# A nanobody against a SnoaL-like protein, mutation by mutation

A lysine stands out at this site: a long, positively charged side chain on a strand, among hydrophobic and small polar neighbours. It belongs to the target, a SnoaL-like domain-containing protein from Actinomycetes. Structures and outcomes here are computed, with each mutation's effect inferred from how a model rates the interface rather than from measurement.

Target sequence: MPSDDDAEIRAVLLLAAFLADEGELTDYDRVYTRDATWSAGGTTQTGLEAIIAASQGRRDSGLTGAGSHNRHVTMPVSVTIDHDQAEAVSYFMFVTSTNATPQIKMFSTYRDKLRRTENGWRITERVNRPG

Starting nanobody: QVQLQESGGGLVQPGGSLRLSCTASESISGAFQLGWYRQISGKERELVARIEDEDILIDYSDSVKGRFTITRDNTKNTVYLQMNSLKRGDTAVYYCNAIKSVRGNFEIIWGQGTQVTVSS

Folding the sequences together gives this model.
């Protein structure tokens, strides 16, 4: 019941990190709504296609992708559910050189809004802020 | 924003050598990833060589190992690619790349590319 929604939301948040790091970017529809927004550093990506394109740019640069050896180490820290909407807070570290001497390049917080869709919970708004 | 400018491309015979340079408009000491990629005509851009985390990791594609060497000189804000024993299959546009952390985001910077043509 409520614990099932909590677990599903936490799984969506972790799946988003895996997809960004080394999963198939076309699978982002499993974690984002089509109208989702993603914001960081004063820039907003609006819609699933824009979010995928930004992630593809990171793949093209070698910042992410299975061969990059770089990872988002993500920890969902709170989930608050109100019927078919939710808010979540996660911390993450972006870690490089994981196959050598790992280096932390970023510590940030995701503040997410989510909605229950016909296909499960999805992120509708993600804001990434340092610290 | 940092800008990258490649130079040193050109026409060379098989077996020859070239050195590519990539000069940044600002200091590169803050970049945690510096690299060279190439685009062979009709193919996707691919990694050639990459330096991560102040040389903690230096990575080469299998096709260039032993022939190419990536280095950097932070005092000149320049990344180099020494290319030896060039083959016809090395013909491509070569792009310099840098990645740094800026205000809770990553700044990904590409150069405009320089053509390398290996032909007799």
């Amino acid at each position: 019941m409520p614990s099932d929604d909590d677990a599903e939301i936490r799984a969506v948040l972790l799946l988003a990190a895996f997809l960004a790091d080394e999963g198939e970017l076309t699978d982002y529809d499993r974690v984002y709504t089509r109208d989702a927004t993603w914001s960081a550093g004063g820039t907003t990506q609006t819609g699933l296609e824009a979010i995928i394109a930004a992630s593809q740019g990171r793949r093209d640069s070698g910042l992410t992708g299975a061969g990059s050896h770089n990872r988002h180490v993500t920890m969902p820290v709170s989930v608050t559910i109100d019927h078919d909407q939710a808010e979540a807070v996660s911390y993450f570290m972006f870690v490089t050189s994981t196959n050598a001497t790992p280096q932390i390049k970023m510590f940030s917080t995701y503040r997410d809004k989510l909605r229950r869709t016909e296909n499960g919970w999805r992120i509708t708004e993600r804001v990434n802020r340092p610290g | 924003q940092v800008q990258l400018q490649e130079s040193g491309g050109g026409l060379v015979q098989p077996g020859g050598s070239l050195r590519l340079s990539c000069t940044a408009s600002e200091s590169i000491s803050g970049a945690f990833q510096l690299g060279w990629y190439r685009q062979i005509s009709g193919k996707e851009r691919e990694l050639v060589a990459r330096i991560e985390d102040e040389d903690i990791l230096i990575d080469y594609s299998d096709s260039v190992k032993g022939r190419f060497t990536i280095t950097r000189d932070n005092t000149k804000n320049t990344v180099y690619l020494q290319m030896n024993s060039l083959k016809r299959g090395d013909t491509a546009v070569y792009y310099c790349n840098a990645i740094k952390s800026v205000r809770g985001n990553f700044e990904i910077i590409w150069g405009q590319g320089t053509q390398v043509t290996v032909s007799s």

Numbering runs sequentially along each chain, without an antibody scheme. Mutations are always in the binder, and each trial is made from and compared with the template, the best design so far.

At the start, binder D53 in CDR2 forms a salt bridge with that lysine, target K105. Binder F32 in CDR1 and I99 and F106 in CDR3 gather around target L63, while the binder's framework Y37 and W110 meet target S61.

## Trial 1: E52→F + L57→W + G104→A

Predicted binding is much weaker, and the model cannot place the variant reliably. In CDR2, binder E52 and L57 only graze a polar patch around target S97, where bulky aromatics may fit poorly. G104 in CDR3 makes a backbone hydrogen bond to target N128, which alanine could in principle keep. The starting design remains the template.

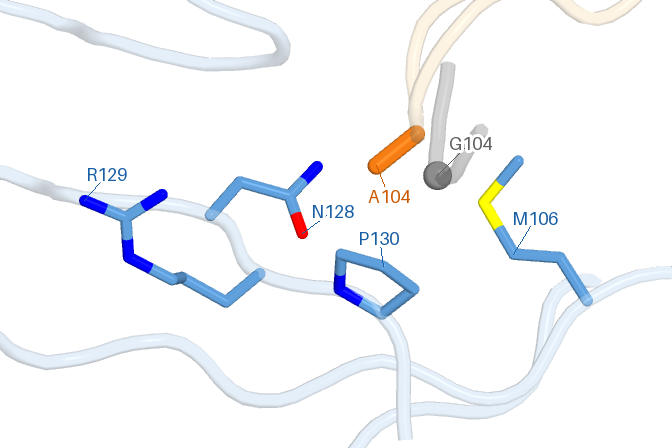
G104→A near target M106, N128 and P130, with the old side chain gray, the new one orange and target residues blue. Each close-up shows one of several predicted models, with close polar atoms joined by dashes; only those that persist from model to model count as bonds in the text.

## Trial 2: E52→L + D53→S + N97→Q

The modelled interaction gets much weaker, with no dependable pose. In the template, D53 hydrogen-bonds to target T96 and S97 as well as pairing with K105. Serine is shorter and uncharged, so it cannot supply the salt bridge. That is a plausible cause, although lightly engaged E52 and N97 (CDR3) change too.

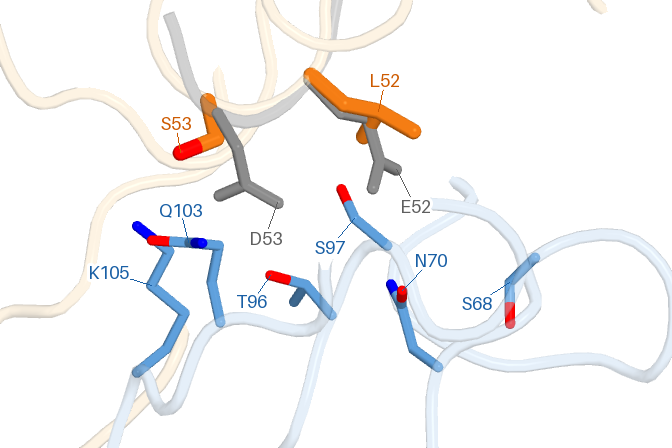
D53→S + E52→L, overlaid on the template's pose, near target T96, S97 and K105.

## Trial 3: D53→M + I99→H + R103→Y + G104→W

This variant is far less likely to bind, by the model, and its placement is uncertain. Methionine removes the charge facing target K105, and histidine puts a polar ring where I99 rests against target S61 and L63. Two aromatics also enter CDR3 near target P130. Any of these could contribute.

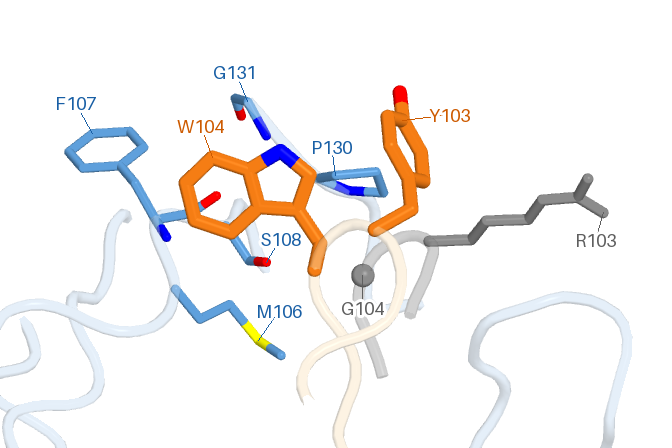
G104→W + R103→Y, overlaid on the template's pose, near target M106, S108 and P130.

## Trial 4: R50→S + G104→F

Predicted affinity is lower. F104 finds packing against target G41 and P130, but the backbone bond to target N128 disappears. In CDR2, serine lacks the reach that lets R50 hydrogen-bond to the backbone of target G62. The new packing apparently does not repay these losses.

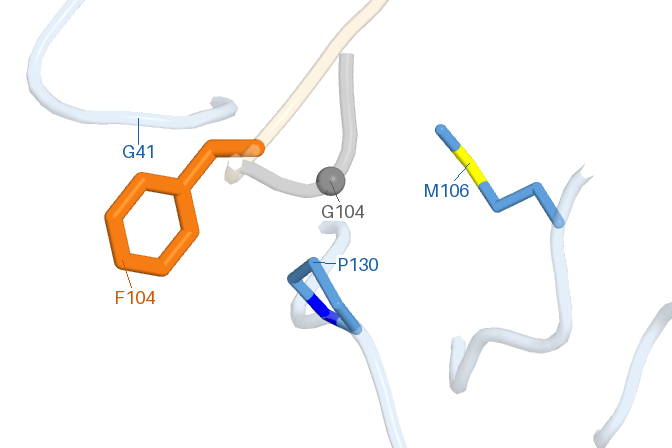
G104→F beside target G41, M106 and P130.

## Trial 5: I56→V + I99→V + G104→A + N105→Q

The modelled interaction gets weaker. Each valine is a carbon shorter than the isoleucine it replaces: V56 in CDR2 loses snug contact with target T101 and Q103, and V99 keeps target L63 but leaves S61. Meanwhile A104 retains the bond to target N128, and Q105 gains hydrogen bonds to target A40 and T43. The thinner packing may outweigh those gains.

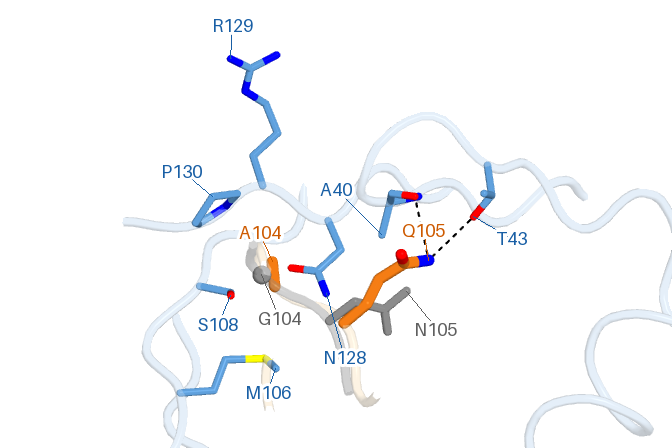
G104→A + N105→Q near target A40, T43, N128 and P130.

## Trial 6: F32→M + E52→D + S101→R + I108→L

Predicted binding is far weaker, and no trustworthy pose emerges. The template's F32 ring lies against target L63, T96 and K105, a fit that flexible methionine may not reproduce. Arginine at 101, where serine bonds to the backbone of target K105, brings positive charge near that lysine. The subtler swaps at 52 and at 108, in CDR3 beside target R58, cannot be judged separately.

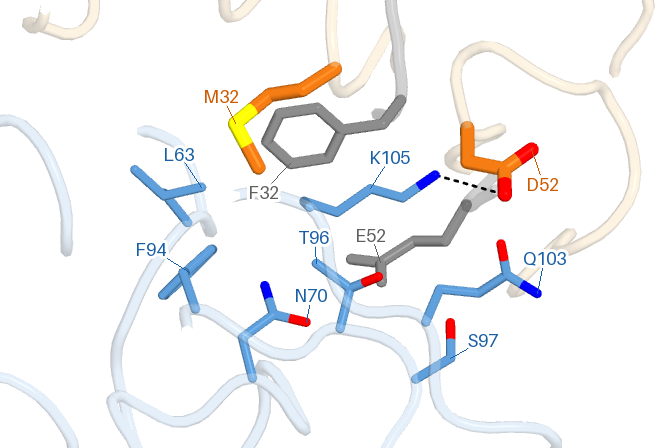
F32→M + E52→D near target L63, T96, S97 and K105.

## Trial 7: I56→S + G104→Y + F106→W + I108→E

Predicted affinity is much lower, without a settled binding position. Serine and glutamate replace isoleucines that pack against the target, I56 at T101 and Q103, and I108 at R58 and S61. Tryptophan may crowd the hydrophobic patch of target L63, F94 and M106 that F106 occupies, while tyrosine adds bulk nearby.

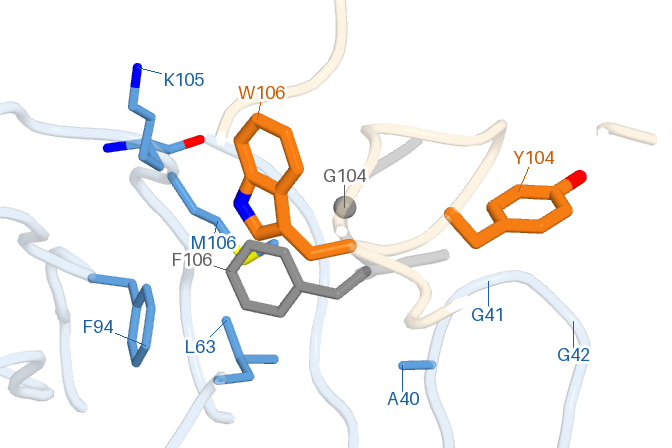
F106→W + G104→Y, overlaid on the template's pose, near target G41, L63, F94 and M106.

## Trial 8: D53→W + I99→S + G104→Y + I108→A

By the model, this design is much less likely to bind, and its pose is unresolved. Tryptophan cannot replace the aspartate's pairing with target K105. Serine and alanine also strip away hydrocarbon that covers target S61, so several contacts are probably undermined together.

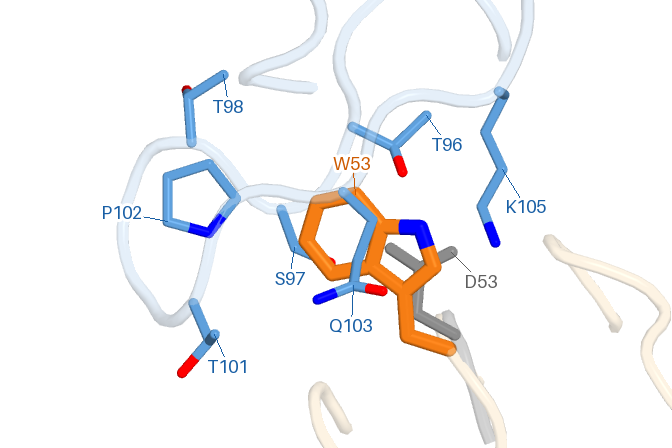
D53→W, overlaid on the template's pose, near target T96, S97, Q103 and K105.

## Trial 9: R103→K + G104→S

Predicted binding is essentially unchanged. Lysine keeps the charge at 103 and, like arginine, only brushes the target. S104 preserves the bond to target N128, adds one to the backbone of target G41 and rests against P130. A small side chain evidently fits here, but the template stays.

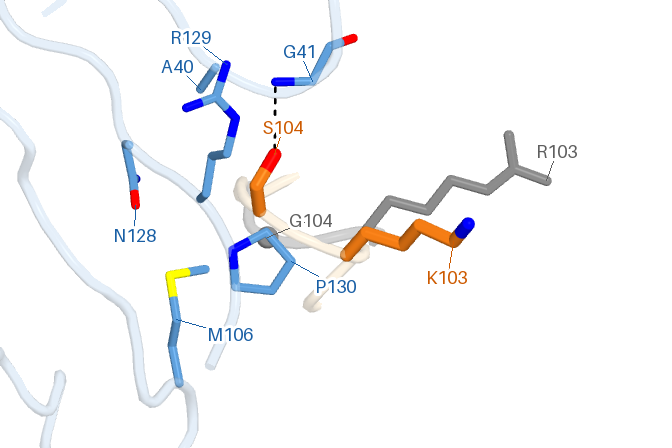
G104→S + R103→K near target G41, N128 and P130.

## Trial 10: R50→Y + L57→N + G104→S

Predicted affinity is lower. Tyrosine gives up R50's bond to target G62, and binder F32 and D53 both lose hold of target T96. N57 gains hydrogen bonds to target S97 and T101, and S104 to target S108. Since S104 is tolerated in trial 9, the CDR2 mutations are the likelier cause.

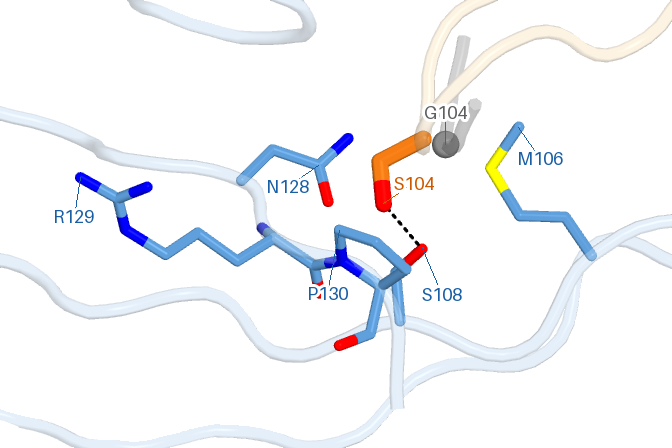
G104→S beside target S108, N128, R129 and P130.

## Trial 11: R50→S + I56→M + L57→N + G104→S

The modelled interaction gets far weaker. The nanobody shifts on the target, with S50 making no lasting contact and M56 and N57 only skimming the surface. Binder F32 and D53 again lose target T96. As in trials 4 and 10, replacing R50 accompanies a decline, which suggests that its long reach helps seat CDR2.

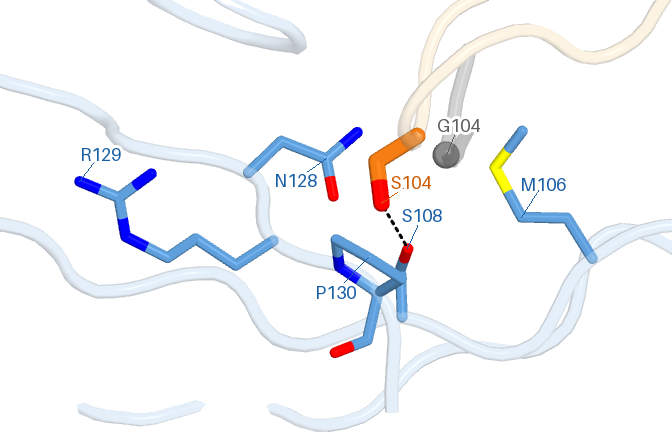
G104→S with target M106, S108, N128 and P130.

## Trial 12: Q33→I + K100→R

Predicted binding is stronger. In CDR1, position 33 trades a hydrogen bond to the backbone of target S61 for packing against target L63, and binder N97 now bonds to that backbone instead. Position 100 in CDR3 stays clear of the target. Fuller burial of the leucine is a reasonable explanation, though neither mutation is tested alone. Both enter the template.

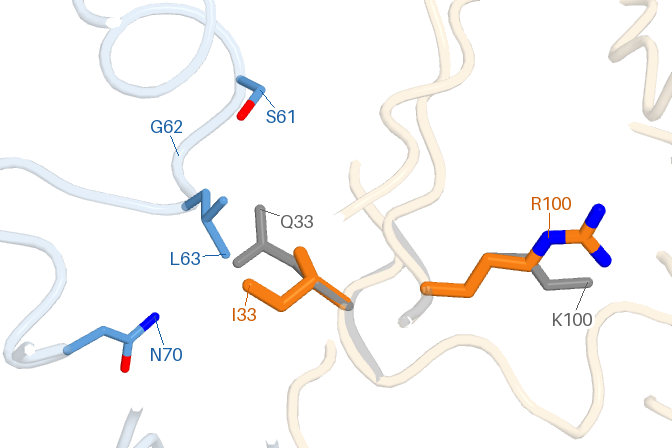
Q33→I + K100→R, with target S61, G62, L63 and N70.

## Trial 13: F32→Y + L57→N

Predicted affinity is much lower. Tyrosine adds only a hydroxyl, yet Y32 loses steady contact with the target, and neighbouring I33 leaves target L63. N57 gains a bond to the backbone of target T101, while binder D53 loses its bond to target T96. The hydroxyl may suit the leucine's surroundings poorly, but N57 also appears in earlier declines.

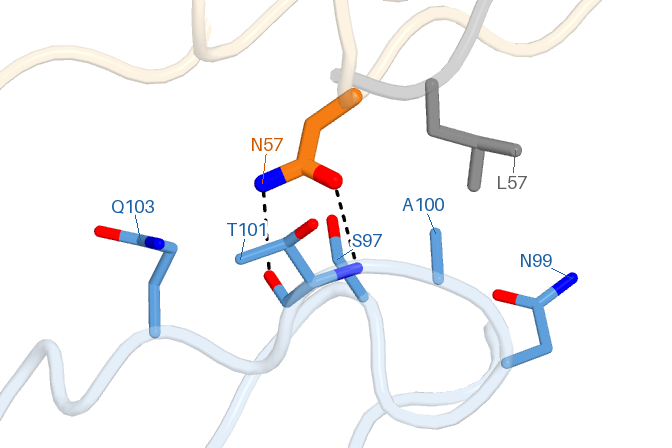
L57→N near target S97, N99, T101 and Q103.

## Trial 14: N105→E + F106→L

The variant is far less likely to bind, by the model, which finds no convincing pose. Binder N105 only grazes the target, whereas F106 fills the space among target L63, F94, K105 and M106. Leucine is hydrophobic but lacks the broad, flat ring, making it the likelier culprit, though the new charge could matter.

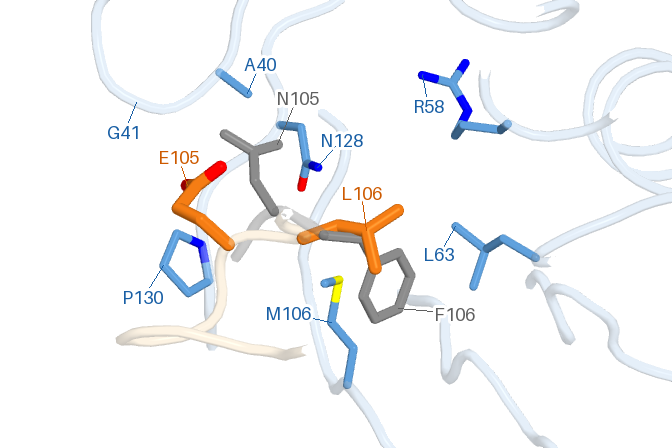
F106→L + N105→E, overlaid on the template's pose, near target A40, L63 and M106.

## Trial 15: G30→D + E52→V + L57→R + N105→D

The modelled interaction gets stronger. Where L57 makes only glancing contact, arginine hydrogen-bonds to target N70, S97 and the backbone of S68. Valine gives up the bonds that E52 makes to N70 and S97 in this template, so the arginine appears to take over that polar patch. D105 packs against target A40, and D30 in CDR1 makes no stable contact. All four carry forward and share the credit.

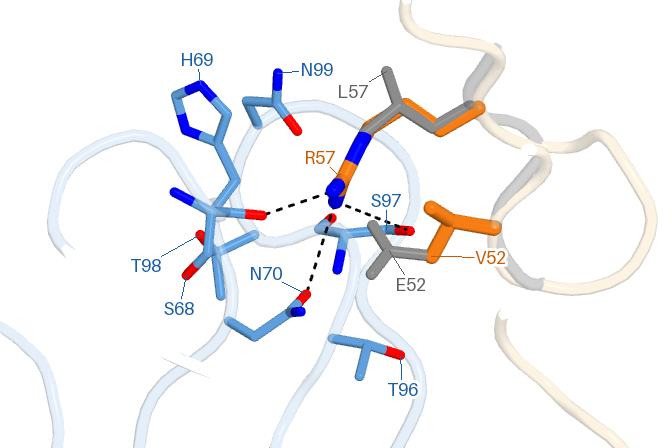
L57→R + E52→V near target S68, N70, T96 and S97.

## Trial 16: E54→N + D55→G + S101→T

Predicted affinity is higher, and the contacts do not explain why. CDR2 positions 54 and 55 stay off the target, and T101 loses serine's bond to the backbone of target K105. Binder R50 switches from target G62 to G67, while R57 lets go of target N70 and S97. Asparagine and glycine might ease the CDR2 turn, or shedding negative charge might help. The variant becomes the template.

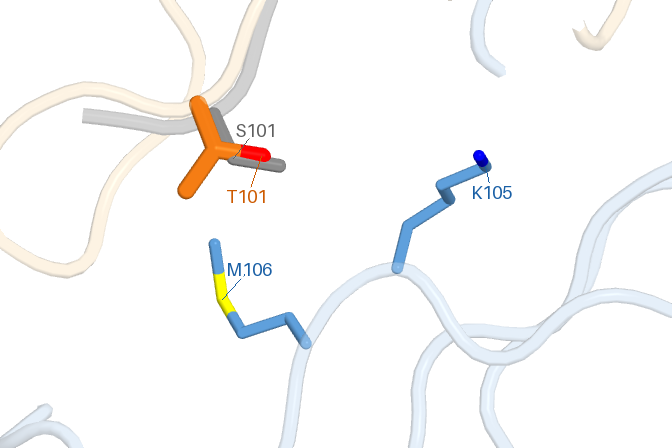
S101→T beside target K105 and M106.

## Trial 17: F32→Y + I56→T

Predicted binding is weaker. Y32 keeps target T96 and K105 but loses L63, echoing trial 13. Threonine, smaller and more polar than isoleucine, loosens the packing against target Q103. Binder R50 and R57 gain hydrogen bonds, which apparently do not compensate.

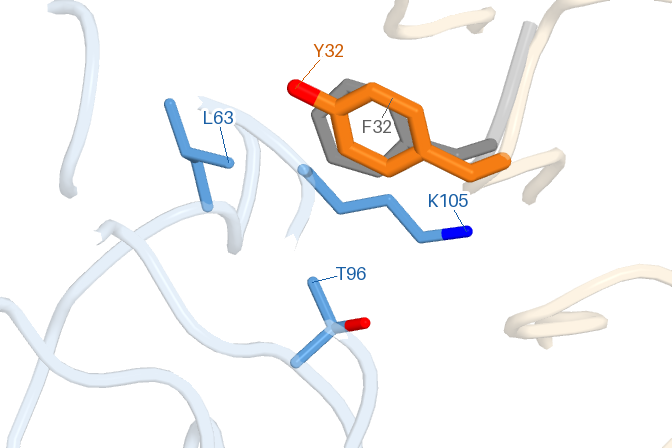
F32→Y with target L63, T96 and K105.

## Trial 18: R57→Y + I108→Y

This design is less likely to bind, by the model. Y57 exchanges the arginine's bond to target S68 for packing against target H69 and N99. Y108 keeps target R58 and S61 and adds G57, while binder D105 leaves target A40. The rings may fit less well despite their added contacts, and the template stays.

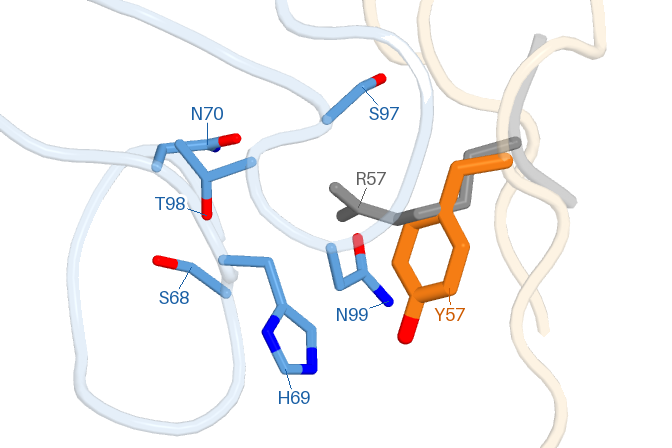
R57→Y near target S68, H69, N70 and N99.

## The final design

The best design is the template from trial 16, carrying G30→D + Q33→I + E52→V + E54→N + D55→G + L57→R + K100→R + S101→T + N105→D. Its predicted binding is much stronger than the starting nanobody's, and the model is confident in its interface.

Final nanobody: QVQLQESGGGLVQPGGSLRLSCTASESISDAFILGWYRQISGKERELVARIVDNGIRIDYSDSVKGRFTITRDNTKNTVYLQMNSLKRGDTAVYYCNAIRTVRGDFEIIWGQGTQVTVSS

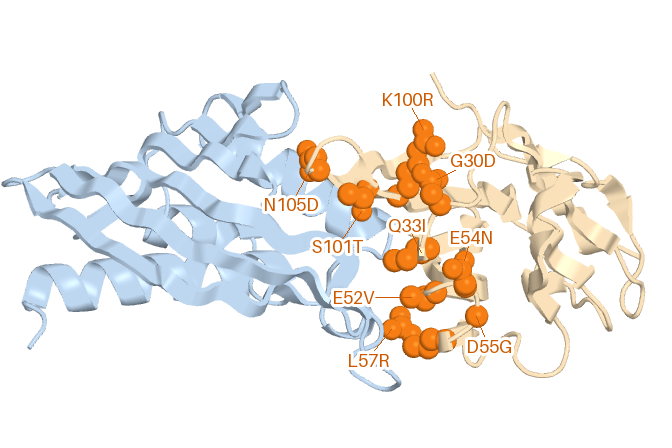
The final complex, with the target pale blue, the binder pale orange and side chains that differ from the start as orange spheres.

## What this target wants

Because every trial combines mutations, these preferences are inferences. The predictions favor hydrophobic cover for target L63, from phenylalanines at binder 32 and 106 and isoleucines at 33 and 99. Binder I56 packs against target Q103, and I108 against target R58 and S61, with framework Y37 and W110 also holding S61.

For polar contacts, they favor aspartate at binder 53, facing target K105, T96 and S97, and long arginines at 50 and 57 that reach the target backbone at G67 and S68. Glycine or serine serves at binder 104, beside target N128.

The predictions disfavor replacing binder D53, R50 or either phenylalanine, even F32 with tyrosine, as well as shrinking the packing isoleucines or placing an aromatic at 104. New hydrogen bonds repeatedly accompany weaker predicted binding when established packing is lost, so the modelled preference is to keep that packing intact.